Researcher: The target is a DUF3223 domain-containing protein from Nostocaceae, possibly just one domain of it, and the binder is a 91-residue minibinder.

Target: MMGKPFELGGIYFKTQKELDEYIRKVLEGGERVLEGQELAVIHDLLLLHSDADAKIGTGIKQIEVKRSRQGPHYCFWVVREDSSIEDFSYHKCKYSRDRLIENRRESAYREAIQKQITDYKYVQRKSNQYCDICGTQESIQVDHFQPPFLDLVGDFEGSKSDIPVEFEEAEGTLYSKRFRECDEGYRCAWQMYHKQQGVLRLLCKNHNLRRKRK

Starting binder: HHHHRELTPEEREEVALIRDVLEILRELVRNGELTINEAVDILRMVLKDDGIDLSEDVVQVLLDEDGLDNEEMREILRRFIRENHHHHHHQ

Modelled complex:
Amino acid sequence: MMGKPFELGGIYFKTQKELDEYIRKVLEGGERVLEGQELAVIHDLLLLHSDADAKIGTGIKQIEVKRSRQGPHYCFWVVREDSSIEDFSYHKCKYSRDRLIENRRESAYREAIQKQITDYKYVQRKSNQYCDICGTQESIQVDHFQPPFLDLVGDFEGSKSDIPVEFEEAEGTLYSKRFRECDEGYRCAWQMYHKQQGVLRLLCKNHNLRRKRK
Amino acid sequence: HHHHRELTPEEREEVALIRDVLEILRELVRNGELTINEAVDILRMVLKDDGIDLSEDVVQVLLDEDGLDNEEMREILRRFIRENHHHHHHQ
């Protein structure tokens, strides 16, 4: 499932934003060798890195906050057991290979209901395409209001016993994956569920960006 | 070739995030684990998760000589932009 929480160093981070806030505070503390809770969290974060084996090398001796190679900002550095050093990006820890590959499942769910989204925007809202919060008509996007899209998917999946795990290439859409033909019954059930239970609204870019945590 | 306005701290973080994600996506495409369509779709979802809507200035920094240093990464980004424009600017 997209947006899985992180449990790092014994601390639970429900969202990307919570993890980002923690990480930024660690970096803002300036140059130092990490200890205690900060070390425990960033150590576990390093283990998630897309190239963790290469970054860790001979083993983690310590983790430091230091200035980056290219600029004045702080970043994380691993000091290896052989005393070599290497920086690592926390973005590549949050968006690891495994986590990015898992996004394919969400693509199939979104592909299946794309016609409902376009029908909502261009048929149902044809004469009133404005942001439902501020009324602007610029840069209007469709938003899943209550529940948010991924919660709606989770609610649907909670009633199913044979959830598809393999997908095929989608053509002619924004999305890369679709449900296979052998899963057409599941796809239709999801489409019906979304039509009946999904609540849509229109938001401008600004309100859509601020809404992401609904 | 620094004709762009100075980016805000938030925009600089957007550049760093996008560069890092594109590096991973490019590697996965090159290794055959993803198609380019999948990579573009994943980039879209990452940006939605973080609430990022790319400004023209951020895009130009990423596409500049000092931004993305790999043509495959640029291709993924350009394709994302082209598809995003068709979706948001056309009826």

Where does the binder sit?

Modeller: Mainly on a helical patch where the target's Tyr95, Leu100 and Ile101 lie among basic residues such as Lys92 and Arg97. The binder's first two helices supply most of the contacts. All structures and outcomes here come from prediction, with nothing measured in the lab.

Researcher: What happens with arginine in place of Glu27 and lysine in place of Glu38?

Modeller: Predicted affinity falls, and the mutant has no reliable pose. Each glutamate sits near a target acid, but Glu38, in helix 2, also forms a salt bridge with the target's Lys177. Adding positive charge against a basic surface may cost more than it relieves.

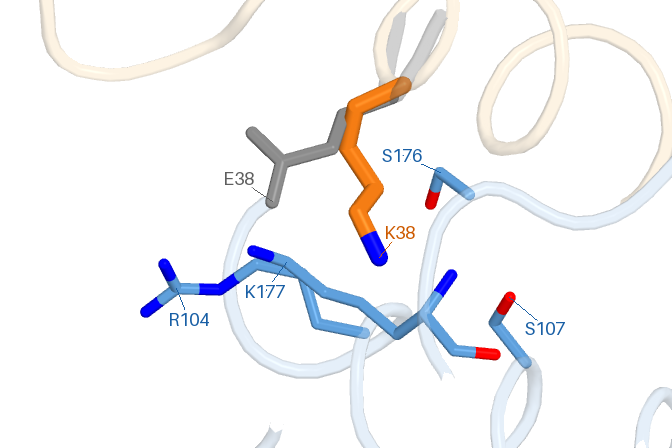
Lysine in place of Glu38 near Arg104 and Lys177, with the old side chain gray, the new one orange and target residues blue. Each close-up shows one of several predicted models, with close polar atoms joined by dashes; only those that persist from model to model count as bonds in the text.

Researcher: And serine in place of Asp50, with asparagine in place of Gln91?

Modeller: Predicted affinity holds about level, so the parent stays. Asp50, in helix 2, hydrogen-bonds to the target's Tyr95 but lies near the target's Asp20. Serine only grazes Tyr95, perhaps trading a bond for less repulsion. The pose shifts, letting the binder's Asp41 pair with the target's Arg110. The binder's terminal residue contributes little either way.

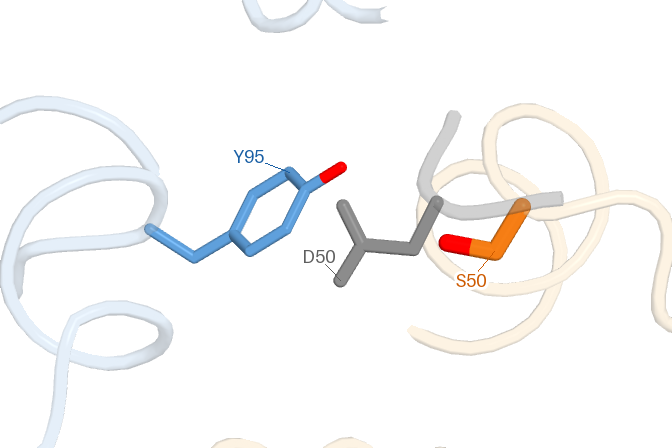
Serine in place of Asp50, beside the target's Tyr95.

Researcher: What about alanine in place of both Val46 and Glu83?

Modeller: The prediction is essentially unchanged, and neither is kept. Alanine preserves the valine's packing from helix 2 onto the target's Tyr95 and also meets the target's Met2, so a smaller side chain seems tolerable here. Position 83, in helix 4, has no lasting contact.

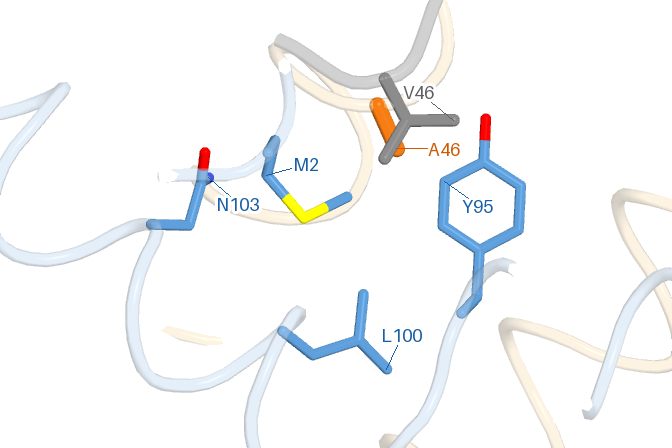
Alanine in place of Val46, with the target's Met2, Tyr95 and Leu100.

Researcher: Histidine in place of Glu13, and glutamate in place of Asn31?

Modeller: This mutant comes out ahead in the prediction and becomes the parent. Both mutations are in helix 1. Glu13 only brushes the target, whereas histidine rests against the target's Arg24 and hydrogen-bonds to its Tyr90. Glu31 forms a salt bridge with the target's Arg97, where asparagine had no steady partner. The binder's Glu10 also pairs with Arg24. Any of these could contribute.

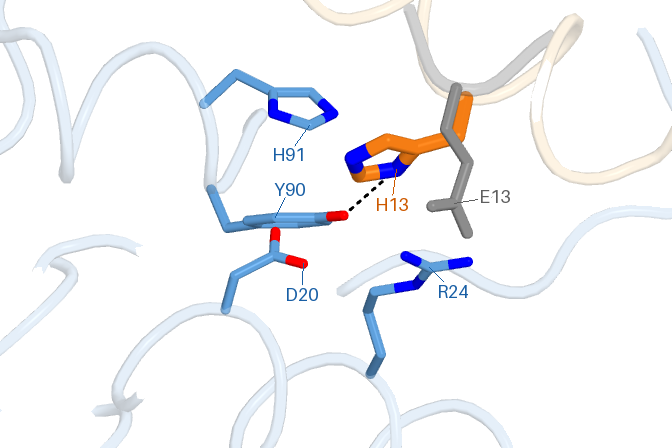
Histidine in place of Glu13, near the target's Arg24, Tyr90 and His91.

Researcher: How does phenylalanine in place of Leu17 fare, with serine in place of Glu33?

Modeller: Predicted affinity falls sharply, and no dependable pose emerges. Leu17, in helix 1, lies against the target's His91 and Tyr95, where a rigid ring may not fit. Serine also removes the charge with which loop residue Glu33 pairs with the target's Arg104, so either could be responsible.

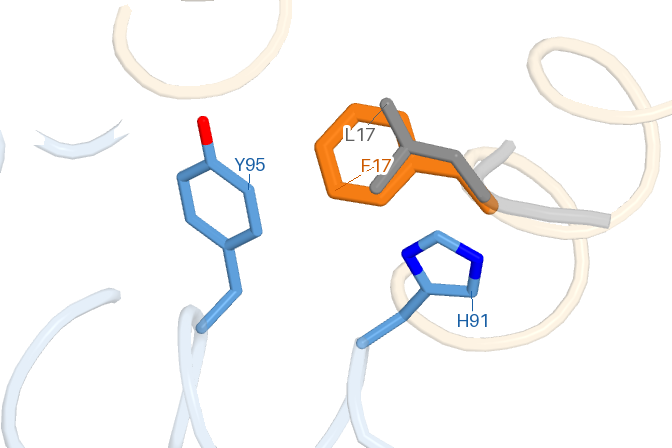
Phenylalanine in place of Leu17, beside the target's His91 and Tyr95.

Researcher: And valine in place of both Leu17 and Leu34?

Modeller: That is predicted to impair binding. Val17 keeps the contact with the target's His91 but loses Tyr95, while Val34, in the loop, gains just a glancing touch on the target's Ile101. Leucine's length and shape may suit position 17, though neither mutant isolates it.

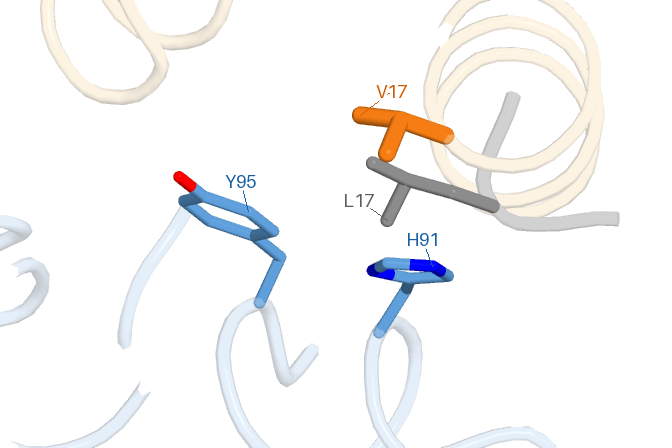
Valine in place of Leu17, beside the target's His91 and Tyr95.

Researcher: What about isoleucine in place of Pro9 and phenylalanine in place of Asp49?

Modeller: Predicted affinity rises, and both carry forward. Asp49, in helix 2, touches the target's Met2 but sits close to its Glu106. Phenylalanine removes that like-charge pairing and covers the target's Met2 and Gly3, plausibly a better match for a nonpolar spot. The binder's Val46 gains a backbone hydrogen bond to the target's Tyr95, and its Glu38 now leans on the target's Arg104. Position 9 makes no steady contact, though it could affect helix 1 itself.

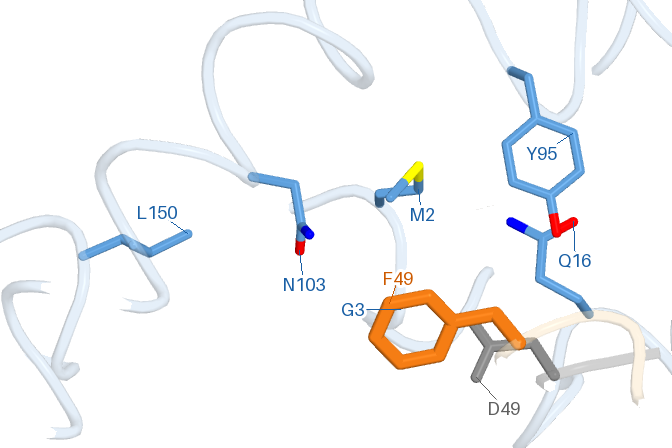
Phenylalanine in place of Asp49, with the target's Met2, Gly3 and Gln16.

Researcher: Phenylalanine in place of Ile24, together with leucine in place of Met45?

Modeller: The mutant comes out far behind in the prediction, without a trustworthy pose. Ile24, in helix 1, nestles among the target's Lys92, Arg97 and Leu100, and Met45, in helix 2, meets the target's Met2. A ring may crowd the first site, or branched leucine may fit the second less well than flexible methionine.

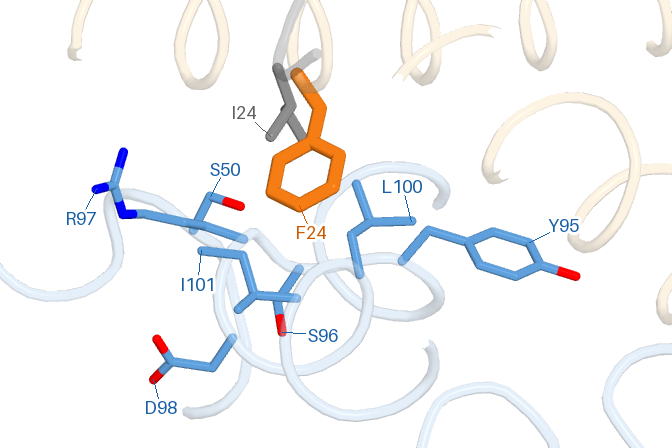
Phenylalanine in place of Ile24, near the target's Tyr95, Arg97 and Leu100.

Researcher: What do histidine in place of Glu23 and valine in place of Leu28 do?

Modeller: They are predicted to impair binding severely. In helix 1, Glu23 forms a salt bridge with the target's Lys92, which histidine scarcely reaches. Val28 still meets the target's Arg97 and Ile101, as leucine does. The pose shifts, and the binder's Val46 loses its backbone bond. The missing salt bridge is a likely factor, but the shorter valine may matter too.

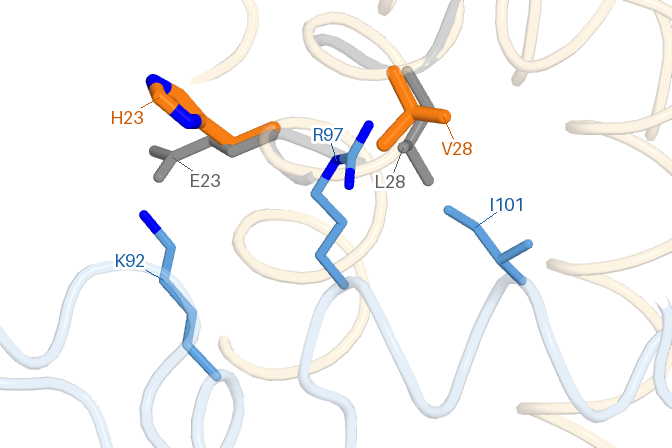
Valine in place of Leu28 and histidine in place of Glu23, with the target's Lys92, Arg97 and Ile101.

Researcher: And phenylalanine in place of Met45, with threonine in place of Asp50?

Modeller: Predicted affinity falls a long way, and the pose is uncertain. In this parent, Asp50 pairs with the target's Lys94 as well as bonding to its Tyr95, and threonine cannot supply that charge. Serine was tolerated there, but in a parent without that salt bridge. Phenylalanine may also be too bulky against the target's Met2.

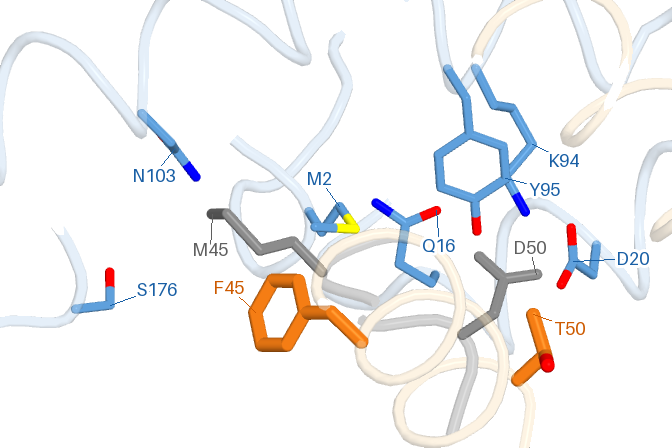
Threonine in place of Asp50 and phenylalanine in place of Met45, near the target's Met2, Lys94 and Tyr95.

Researcher: Valine in place of Ile42, plus alanine in place of Val46?

Modeller: This one comes out far behind in the prediction. Val42, in helix 2, keeps the target's Leu100 and adds its Asn103, but Ala46 loses the target's Met2 and the backbone bond to Tyr95. The same alanine was tolerated earlier, so the cost may lie in Val42, in shrinking both neighbours together, or in the changed parent.

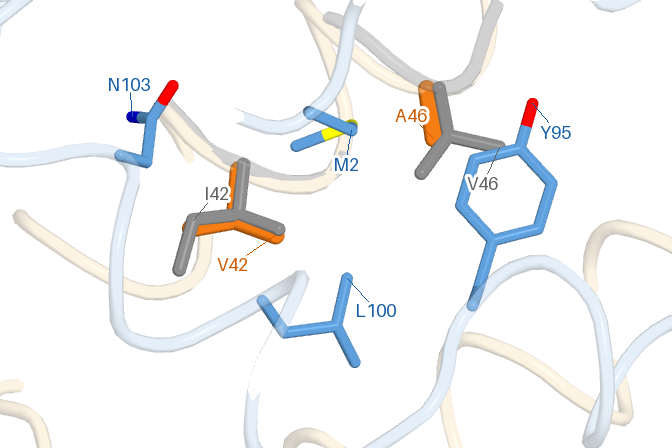
Alanine in place of Val46 and valine in place of Ile42, with the target's Met2, Tyr95 and Leu100.

Researcher: How about tyrosine in place of Glu31 and leucine in place of Glu38?

Modeller: Predicted affinity falls steeply. Tyrosine gives up the salt bridge to the target's Arg97 and finds no steady replacement. Leucine still lies against the target's Arg104, but without a complementary charge, and the binder's Val46 loses its backbone bond. Removing acids seems a poor match for this basic surface.

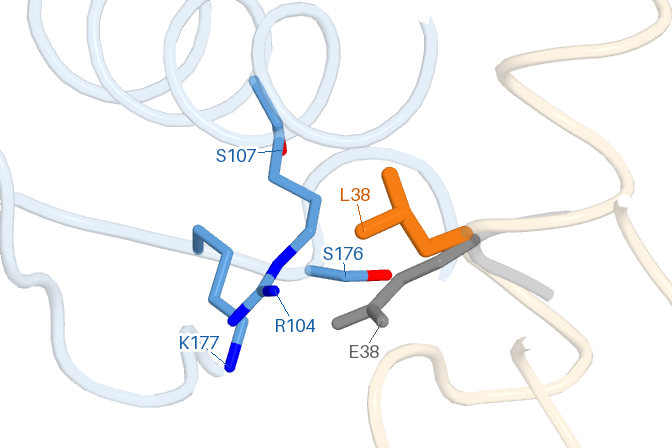
Leucine in place of Glu38, near the target's Arg104 and Lys177.

Researcher: Tyrosine in place of Val21, with methionine in place of Glu38?

Modeller: The pair is predicted to impair binding greatly, and no convincing pose forms. Val21, in helix 1, sits against the target's Tyr95, where a much larger side chain could clash. Methionine also removes the acid beside the target's Arg104.

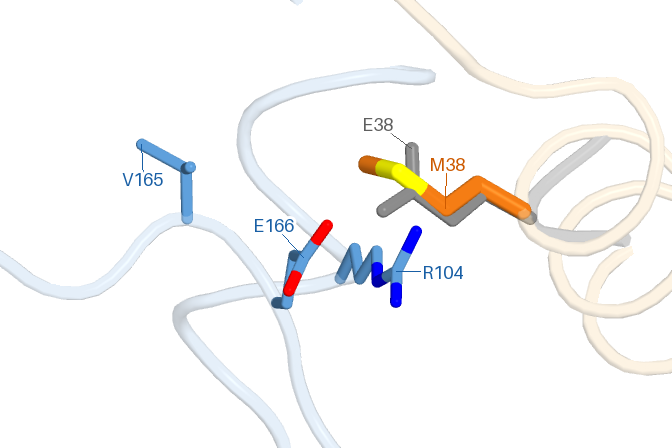
Methionine in place of Glu38, with the target's Arg104, Val165 and Glu166.

Researcher: What about methionine in place of Ala16 and glutamate in place of Gly51?

Modeller: These are predicted to improve binding, giving a new parent. Ala16, in helix 1, hardly reaches the target's His91, while the longer methionine extends to its His73. Loop residue Gly51 has no steady contact, but glutamate lies against the target's Lys17, a suitably positive neighbour. The binder's Ile42 gains the target's Met2, and Glu38 leaves the target's Arg104. Added reach at the edges may explain the gain.

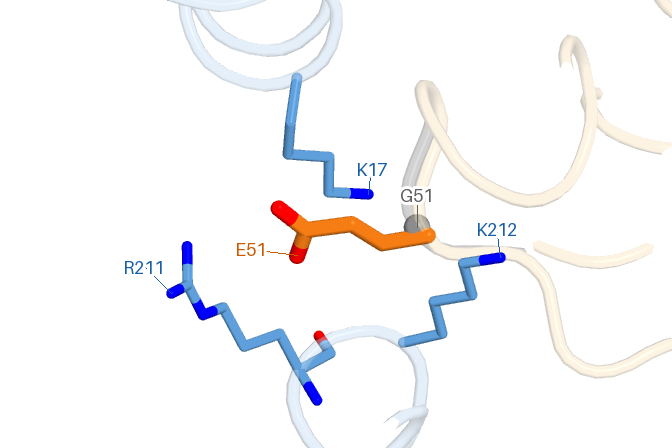
Glutamate in place of Gly51, near the target's Lys17, Arg211 and Lys212.

Researcher: And isoleucine in place of Val46, with asparagine in place of His90?

Modeller: Predicted affinity falls heavily, so the parent stands. Isoleucine still touches the target's Met2 and Tyr95, but the backbone bond disappears and the pose shifts, suggesting little room for extra bulk. The binder's position 90 has no steady contact before or after.

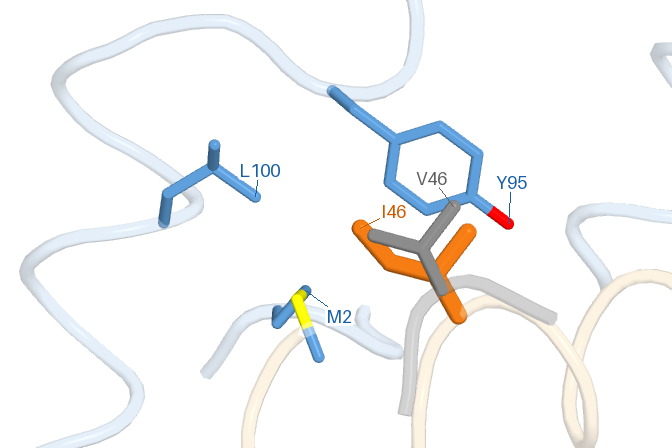
Isoleucine in place of Val46, with the target's Met2, Tyr95 and Leu100.

Researcher: Which design is best overall?

Modeller: The one carrying Ile9, His13, Met16, Glu31, Phe49 and Glu51. It comes out far ahead of the start in the prediction, with a confidently modelled interface.

Final binder: HHHHRELTIEERHEVMLIRDVLEILRELVREGELTINEAVDILRMVLKFDEIDLSEDVVQVLLDEDGLDNEEMREILRRFIRENHHHHHHQ

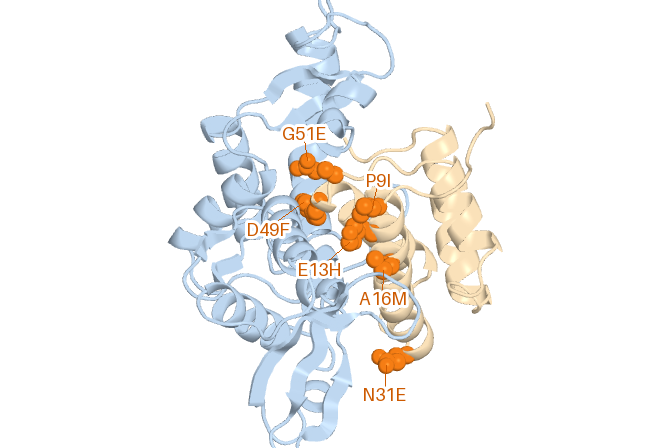
The final complex, with the target pale blue, the binder pale orange and side chains that differ from the start as orange spheres.

Researcher: So what does this target want from a binder?

Modeller: The predictions favor a closely fitted nonpolar core: the binder's Leu17, Val21, Ile24, Leu28, Ile42, Met45 and Val46, against the target's Met2, His91, Tyr95, Leu100 and Ile101. Around it they favor acids, with the binder's Glu23, Glu31, Glu38 and Asp50 facing the target's Lys92, Arg97, Lys177 and Lys94, respectively. At the edges, they favor the binder's His13, Met16, Phe49 and Glu51, which extend the contact surface.

They disfavor aromatic rings at binder positions 17, 21, 24 and 45, most resizing of the core, and removing or reversing the surrounding negative charge. Because every mutant pairs two mutations, each single-position preference remains an inference.